# Fitting a helical minibinder to the ribonuclease P protein

How does a binder cover a surface where greasy side chains lie among lysines, arginines and glutamates? Burying hydrocarbon is favorable, but taking water away from a charge is costly unless a partner replaces it. That is the chemical problem posed by this site on the protein component of bacterial ribonuclease P.

Target sequence: MLPKRYKLTKRDGIKSILEEGEMIKTRYFVAKSIPDESGQSRFSILISAKISKKATIRNRLRRQIFEIIRLNIEEILKRGPRKTVILPRTSALSLTYQEIQKELLKTL

Starting minibinder, 90 residues: DEEEEEEIEEAFEEALDIMIPLYLYLAENGEISYNNPEDYDILFAFFEYEFRVRLEEKGFSEEEIEEIIEERFDLMKKQFKEMIEEMKAQ

Here is the predicted structure of the unmutated complex.
Amino acid sequence: MLPKRYKLTKRDGIKSILEEGEMIKTRYFVAKSIPDESGQSRFSILISAKISKKATIRNRLRRQIFEIIRLNIEEILKRGPRKTVILPRTSALSLTYQEIQKELLKTL
Amino acid sequence: DEEEEEEIEEAFEEALDIMIPLYLYLAENGEISYNNPEDYDILFAFFEYEFRVRLEEKGFSEEEIEEIIEERFDLMKKQFKEMIEEMKAQ
Repeated sequence: MLPKRYKLTKRDGIKSILEEGEMIKTRYFVAKSIPDESGQSRFSILISAKISKKATIRNRLRRQIFEIIRLNIEEILKRGPRKTVILPRTSALSLTYQEIQKELLKTL
Repeated sequence: DEEEEEEIEEAFEEALDIMIPLYLYLAENGEISYNNPEDYDILFAFFEYEFRVRLEEKGFSEEEIEEIIEERFDLMKKQFKEMIEEMKAQ
């Protein structure tokens, strides 16, 4: 489980990340990020019901993404601290866990 | 019930109101294209997020919010698209 200190809160300005953030994308994921003034990287995952109307499916994907971040946090932090919003694309549902890891880390 | 539905409608309107200035800001700064499905998907995902936040602020549980989103999903898509189209026509 990813520690709460690495999660964006409702007040962390997801809107400003969407407005000003650097976009990196693959066929499967979009990530937008800005430098994090606090010195710690923080993440939020926006999974639209458009991807799947079943919350269990969306929550499983959310948990997989957070687990990948947790397991790779040292590598991710090498880019310096960033606030990142991650948006899975519909195509991500067809991926295995290992494929999610490969594709997601390209955006982080 | 009617009082609960009023709160849901209020949360929905509040979320839509947030999206208008965000869309205009992005359009004015050349960061969005109406014809780019990725830009639309990002904005819609954020609209859905804002709606969930507003519902939580009104006291709906996580389970209730999921039910509300599931039941209203087609309406959310329709009204968000209508908002975008109206703004494009200006």

Every structure here, and every gain, loss or tie, is computed rather than measured. Each candidate adds mutations to the current lead, which is at first the starting binder. Residues belong to the binder unless labelled as the target's.

## The second helix and its neighbors

Problem: What happens to predicted affinity when E38->W + Y49->V + F73->Q is introduced? E38 forms salt bridges with target K25 and R89, Y49 rests on target I14 and L46, and F73 lies against target A49, K50 and K53.

Solution: Predicted affinity falls sharply, and the starting binder remains the lead. The candidate has no reliable bound arrangement. Losing a charge partner and two aromatic contacts is a plausible cause, though their shares cannot be separated.

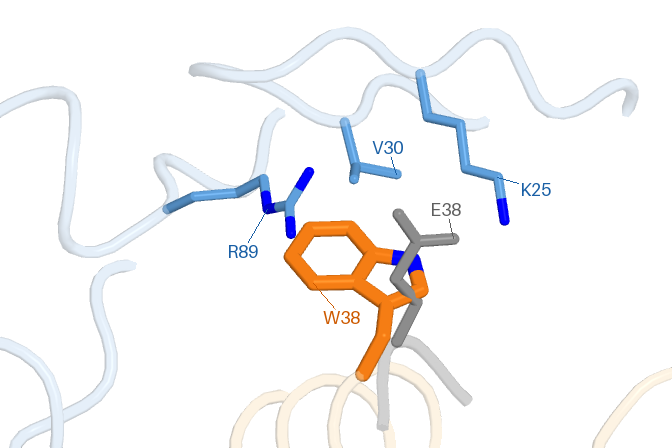
E38->W beside target K25, V30 and R89, with the old side chain gray, the new one orange and target residues blue. In every panel, a dashed line is a polar contact in that particular model; the discussion ignores those that don't recur across predictions.

Problem: Does L26->H + I42->M + F44->N weaken or strengthen the modelled grip? L26 touches target E19, I42 sits on target V30 and L87, and F44 grazes target S48.

Solution: It weakens the modelled grip greatly and is dropped. The binder's placement becomes uncertain. Two hydrophobic side chains turn polar and a branched one turns flexible, which may together loosen the packing.

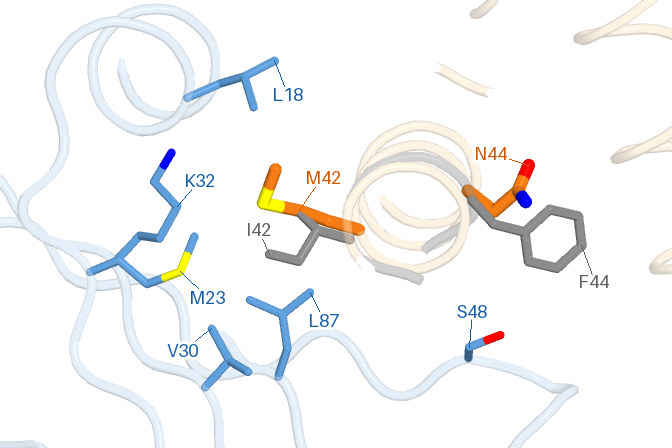
I42->M + F44->N near target V30, S48 and L87.

Problem: Is E48->D tolerated without loss of predicted affinity? E48, on the second helix, lies against target S48 and A49, hydrogen bonding to the serine and to the alanine's backbone.

Solution: Yes, predicted affinity even improves, and this candidate becomes the current lead. D48 keeps the backbone bond and still touches the serine, without bonding to it. F44 settles against target S48 and K50, while L26 leaves target E19. The shorter acid may let this stretch of helix sit closer.

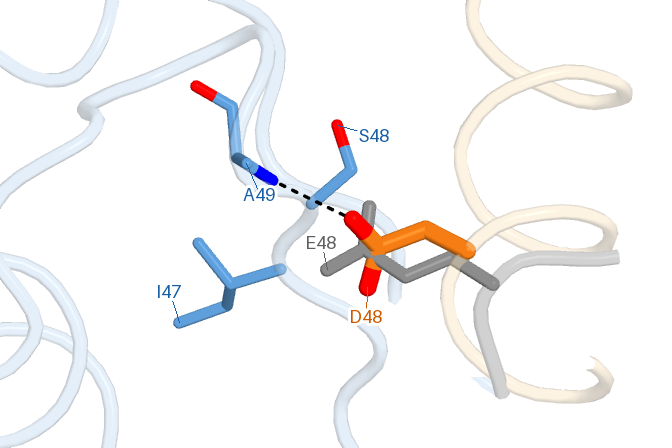
E48->D beside target I47, S48 and A49.

Problem: What happens to computed affinity with F46->L? This second-helix ring spans target I14, K15 and L18.

Solution: Computed affinity falls, so F46 stays. Of those partners, leucine reaches only target L18, although E38 gains a hydrogen bond involving backbone with target R89. The smaller side chain probably covers too little of the target helix.

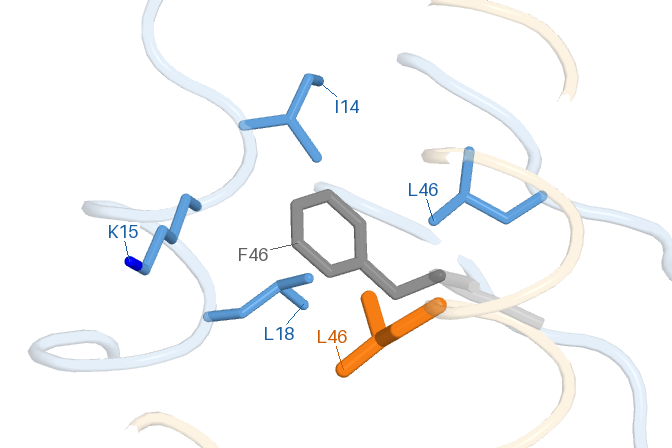
F46->L among target I14, K15, L18 and L46.

Problem: Is E38->Y + D48->E + E57->A expected to weaken or strengthen binding? E38 pairs with target R89, D48 meets target S48 and the backbone of target A49, and E57 brushes target R11.

Solution: It is expected to weaken binding and is set aside. Y38 leans on target R89 without a salt bridge, and A57 has no lasting contact. E48 regains its bond to target S48 as F44 leaves that serine. These losses may outweigh new contacts from I18 and L26 to target K15 and E19.

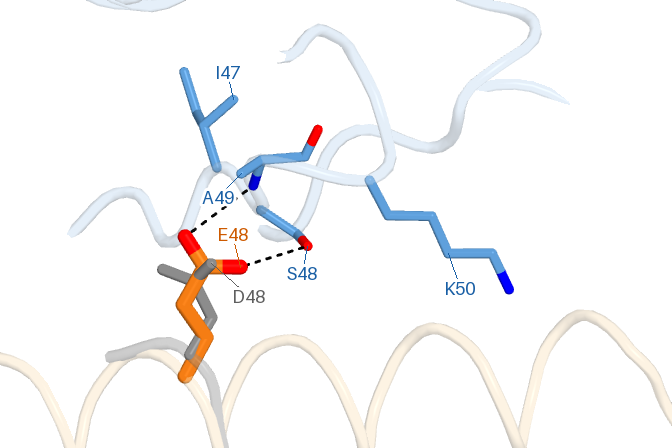
D48->E beside target S48, A49 and K50.

Problem: Is E56->D tolerated without loss of modelled affinity? E56, late in the second helix, lies against target K10 and forms a salt bridge with it.

Solution: No, modelled affinity is lost, and E56 is retained. Aspartate has the same charge but one less methylene, so reach may matter here. The complex is too uncertain to confirm that the bridge breaks.

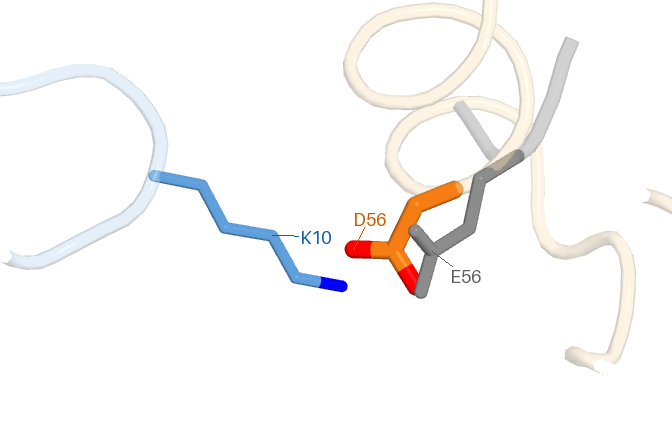
E56->D beside target K10.

## The loop and the central binding face

Problem: What happens to predicted affinity when E31->Q is introduced? E31, in the loop between the first two helices, forms a salt bridge with target K32.

Solution: Predicted affinity rises, and Q31 joins D48 in the current lead. The amide hydrogen bonds to target K32 and rests on target M23, while I18 picks up target K15. A neutral side chain is probably easier to tuck against methionine while still satisfying the lysine.

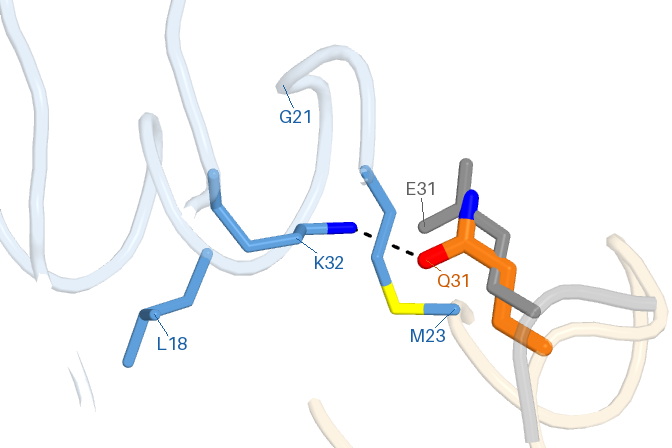
E31->Q near target L18, G21, M23 and K32.

Problem: Does Y49->L + E56->Q + F73->Y loosen or tighten the computed grip? Y49 contacts target K10, I14 and L46 and hydrogen bonds to that lysine's backbone. E56 pairs with the same lysine, and F73 covers target A49, K50 and K53.

Solution: It loosens the computed grip severely and is discarded. No dependable complex emerges. Leucine lacks tyrosine's hydroxyl and glutamine lacks a charge, so both polar links to target K10 may fail, though Y73 could also contribute.

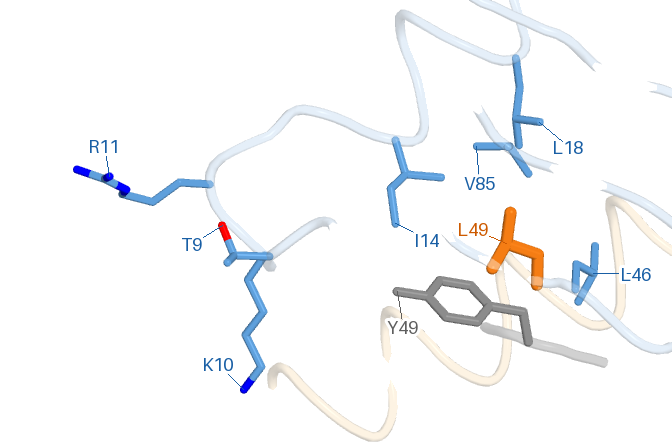
Y49->L among target K10, I14 and L46.

Problem: Can the binder take D41->E + F44->L + D48->E without losing predicted affinity? D41 pairs with target K50, F44 rests on target S48 and K50, and D48 meets target S48 and A49.

Solution: No, predicted affinity drops steeply, and the current lead stands. The binder cannot be placed with confidence. Each mutation is conservative, but reshaping successive helical turns together may spoil the fit against one short target segment.

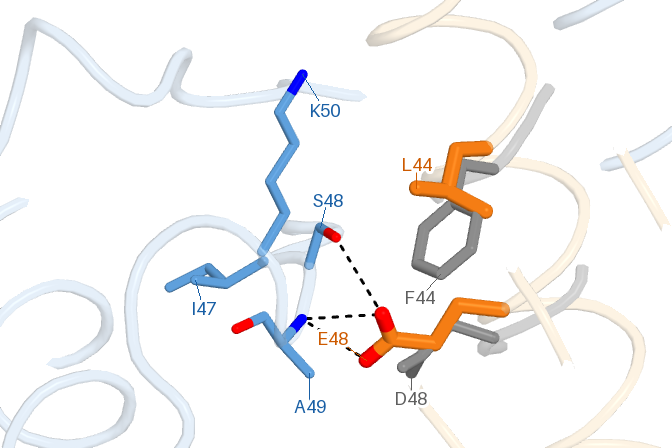
F44->L + D48->E beside target S48, A49 and K50.

## The rim of the interface

Problem: What happens to modelled affinity with R54->H? R54, on the second helix, has no persistent target contact.

Solution: Modelled affinity falls, so R54 stays. Histidine finds no partner either, but the bridge between E56 and target K10 disappears. The effect seems indirect, and the contacts do not show how it arises.

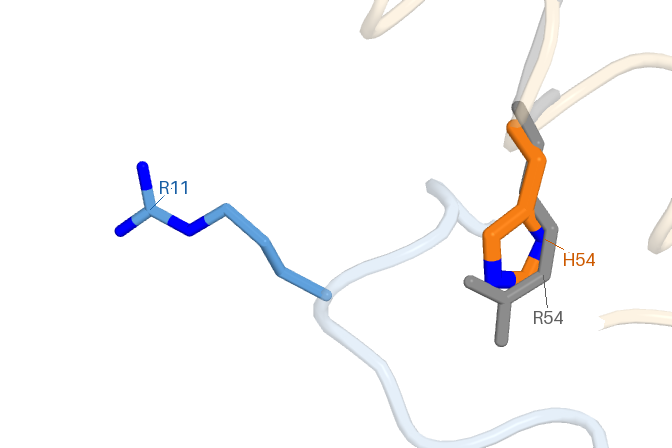
R54->H near target R11.

Problem: Is E38->G predicted to weaken or strengthen the hold? E38, early in the second helix, lies along target R89 in a salt bridge.

Solution: It is predicted to weaken the hold and is not kept. Glycine scarcely reaches the arginine, and I18 loses target K15. The missing charge pair is the likely cost, perhaps along with a less stable helix.

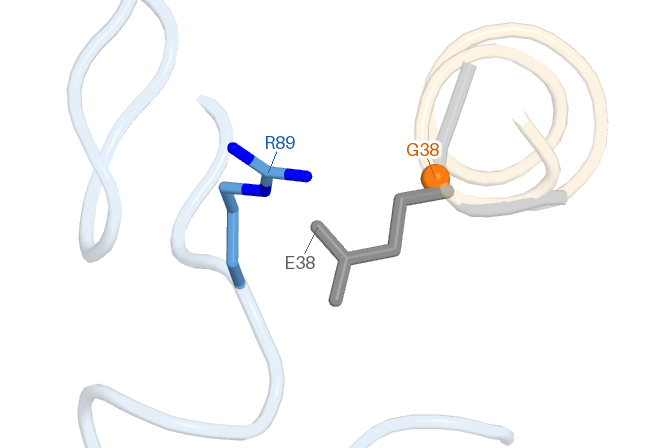
E38->G beside target R89.

Problem: Is L22->F tolerated without loss of computed affinity? L22, on the first helix, sits against target L18 and E19.

Solution: No, computed affinity declines, and L22 remains. The ring keeps both partners. Q31 gains a polar link to target K25, as do E38 and D39 to target R89, while I18 leaves target K15. These contacts do not readily explain the decline.

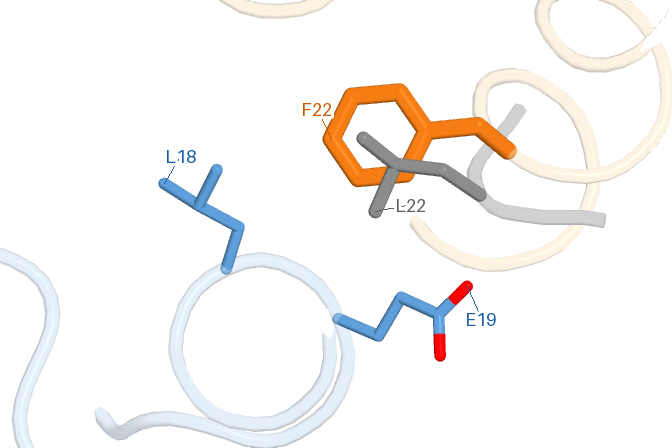
L22->F beside target L18 and E19.

Problem: What happens to predicted affinity with Y25->A + D39->S + E66->R? Y25 lies over target E19 and E20, and D39 pairs with target K25. E66, on the third helix, touches target A55 and bridges to target R58.

Solution: Predicted affinity falls a long way, and the candidate is rejected. Its bound position is unresolved. Removing two acids and placing an arginine near target R58 plausibly upsets the charge match, and the lost ring may add to that.

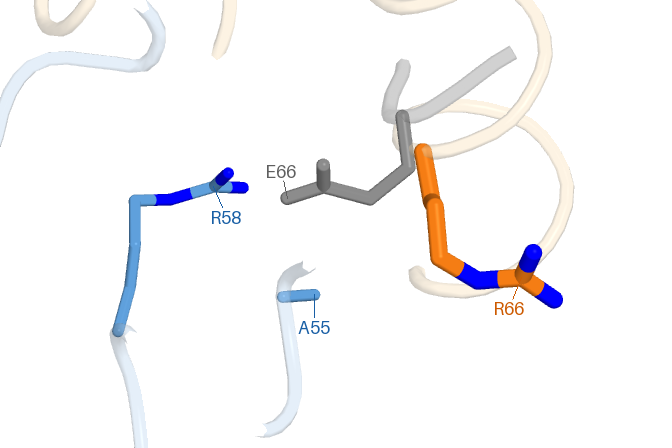
E66->R near target A55 and R58.

## The target's strands and their flanking loops

Problem: Does Y25->K + Y40->R + A45->T weaken or strengthen the modelled grip? Y25 covers target E19 and E20, Y40 has no steady partner, and A45 only skims target L46, S48 and L87.

Solution: It strengthens the modelled grip, and all three mutations enter the current lead. T45 sits firmly on the residues alanine skimmed, binder K25 touches target E19, and R40 stays unengaged. Q31 adds bonds to target G21 and K25, and F46 gains target L87, while I18 and F46 leave target K15. Threonine may fill a gap, but no candidate tests it alone.

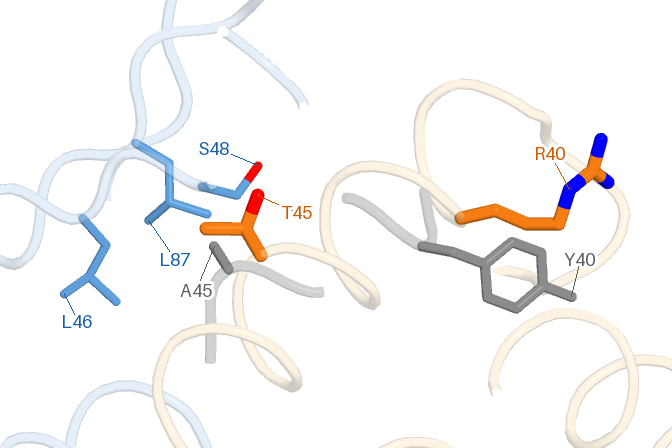
Y40->R + A45->T with target L46, S48 and L87.

Problem: Is D48->E alone tolerated without loss of predicted affinity? D48 still touches target S48 and bonds to the backbone of target A49.

Solution: Yes, predicted affinity is about unchanged, and the current lead keeps D48. Glutamate adds a hydrogen bond to target S48 and packing against target A49, and D41 leans on target K50. Aspartate's earlier advantage therefore seems to depend on its surroundings.

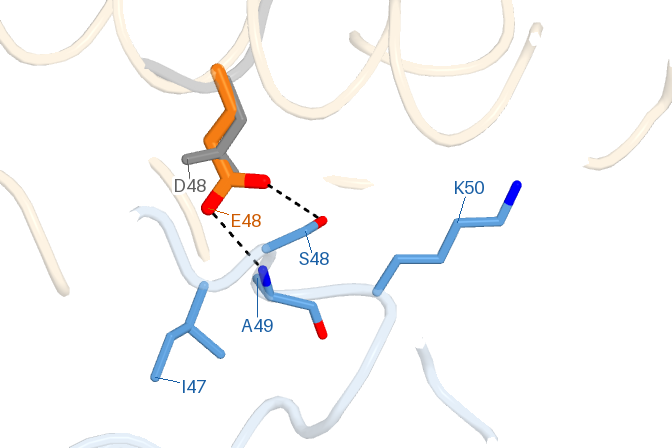
D48->E with target I47, S48, A49 and K50.

Problem: What happens to computed affinity when I69->A is introduced? I69, on the third helix, makes only glancing contact with target A49.

Solution: Computed affinity falls heavily, so I69 stays. A69 has no steady contact, D48 loses target S48 and A49, and F44 loses target K50, despite added packing by L22, E38 and F46. Isoleucine probably braces the neighboring residues that hold this target loop.

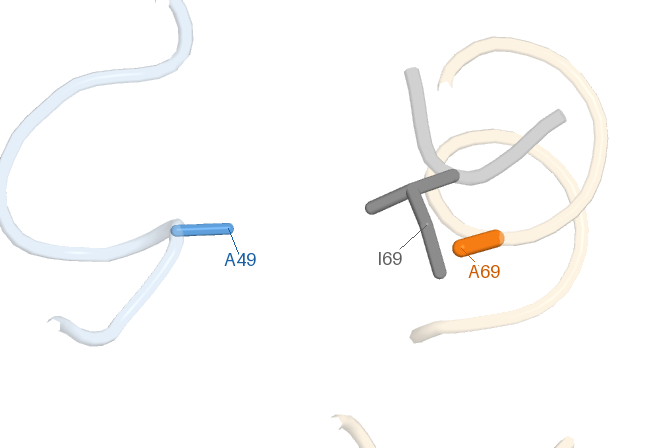
I69->A near target A49.

Problem: Is P21->E + N29->K + E50->R expected to weaken or strengthen binding? On the first helix, P21 has no lasting partner and N29 grazes target E19. On the second, E50 brushes target K15.

Solution: It is expected to weaken binding and is not carried forward. E21 pairs with target K15 but sits near target E19. K29 bonds to the backbone of target E19 and E20 but approaches target K32, and R50 finds no partner. Like-charge repulsion, along with contacts lost by Q31, F44 and F46, may outweigh the gains.

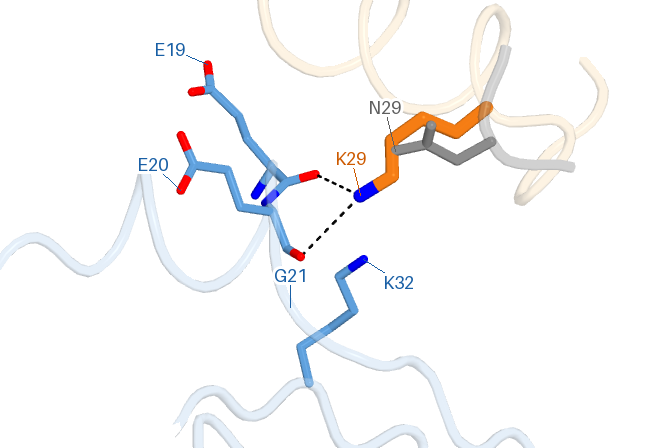
N29->K near target E19, E20, G21 and K32.

Problem: Is Q31->M + D41->W + E50->R tolerated without loss of modelled affinity? Q31 rests on target M23 and hydrogen bonds with target G21, K25 and K32. D41 pairs with target K50, and E50 lightly meets target K15.

Solution: No, much modelled affinity is lost, and the current lead holds. M31 shifts to target E19 and E20, W41 lies on target V30, L87, P88 and R89, and R50 stays free. The new packing apparently cannot repay the lost hydrogen bonds and the bridge to target K50.

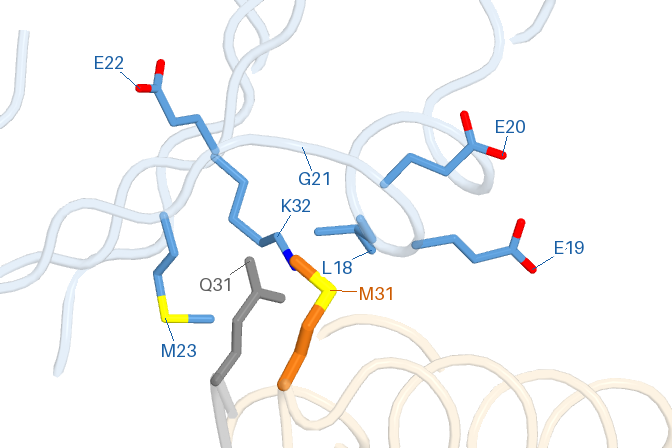
Q31->M near target E19, E20, M23 and K32.

## The whole interface

The best design carries Y25->K + E31->Q + Y40->R + A45->T + E48->D. It is predicted to bind far better than the start, with a confidently modelled interface.

Final sequence: DEEEEEEIEEAFEEALDIMIPLYLKLAENGQISYNNPEDRDILFTFFDYEFRVRLEEKGFSEEEIEEIIEERFDLMKKQFKEMIEEMKAQ

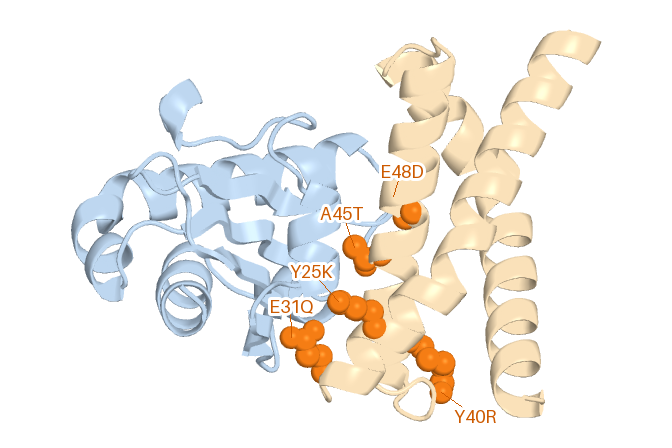
The final complex, with the target pale blue, the binder pale orange and side chains that differ from the start as orange spheres.

What does this target want from a binder? The predictions favor a helix with a largely hydrophobic center: I42 on target V30, T45 on target L46 and L87, F46 on target L18 and L87, and Y49 on target I14 and L46. Beside it, the rings of F44 and F73 meet target K50. Among these, only F46 is tested alone, and phenylalanine outperforms leucine.

Around that center, the predictions favor acids facing target bases. Single mutations support E38 opposite target R89 and the full length of E56 opposite target K10. D39, D41 and E66 pair with target K25, K50 and R58, respectively, with support only from combined mutations. Position 31 suits a neutral amide, and either acid at position 48 can hold the backbone of target A49.

The predictions argue against shrinking the central rings, removing paired acids, enlarging L22 to phenylalanine or adding charges beside like charges. They also favor keeping R54 and I69, which appear to support the interface while making little direct contact with the target.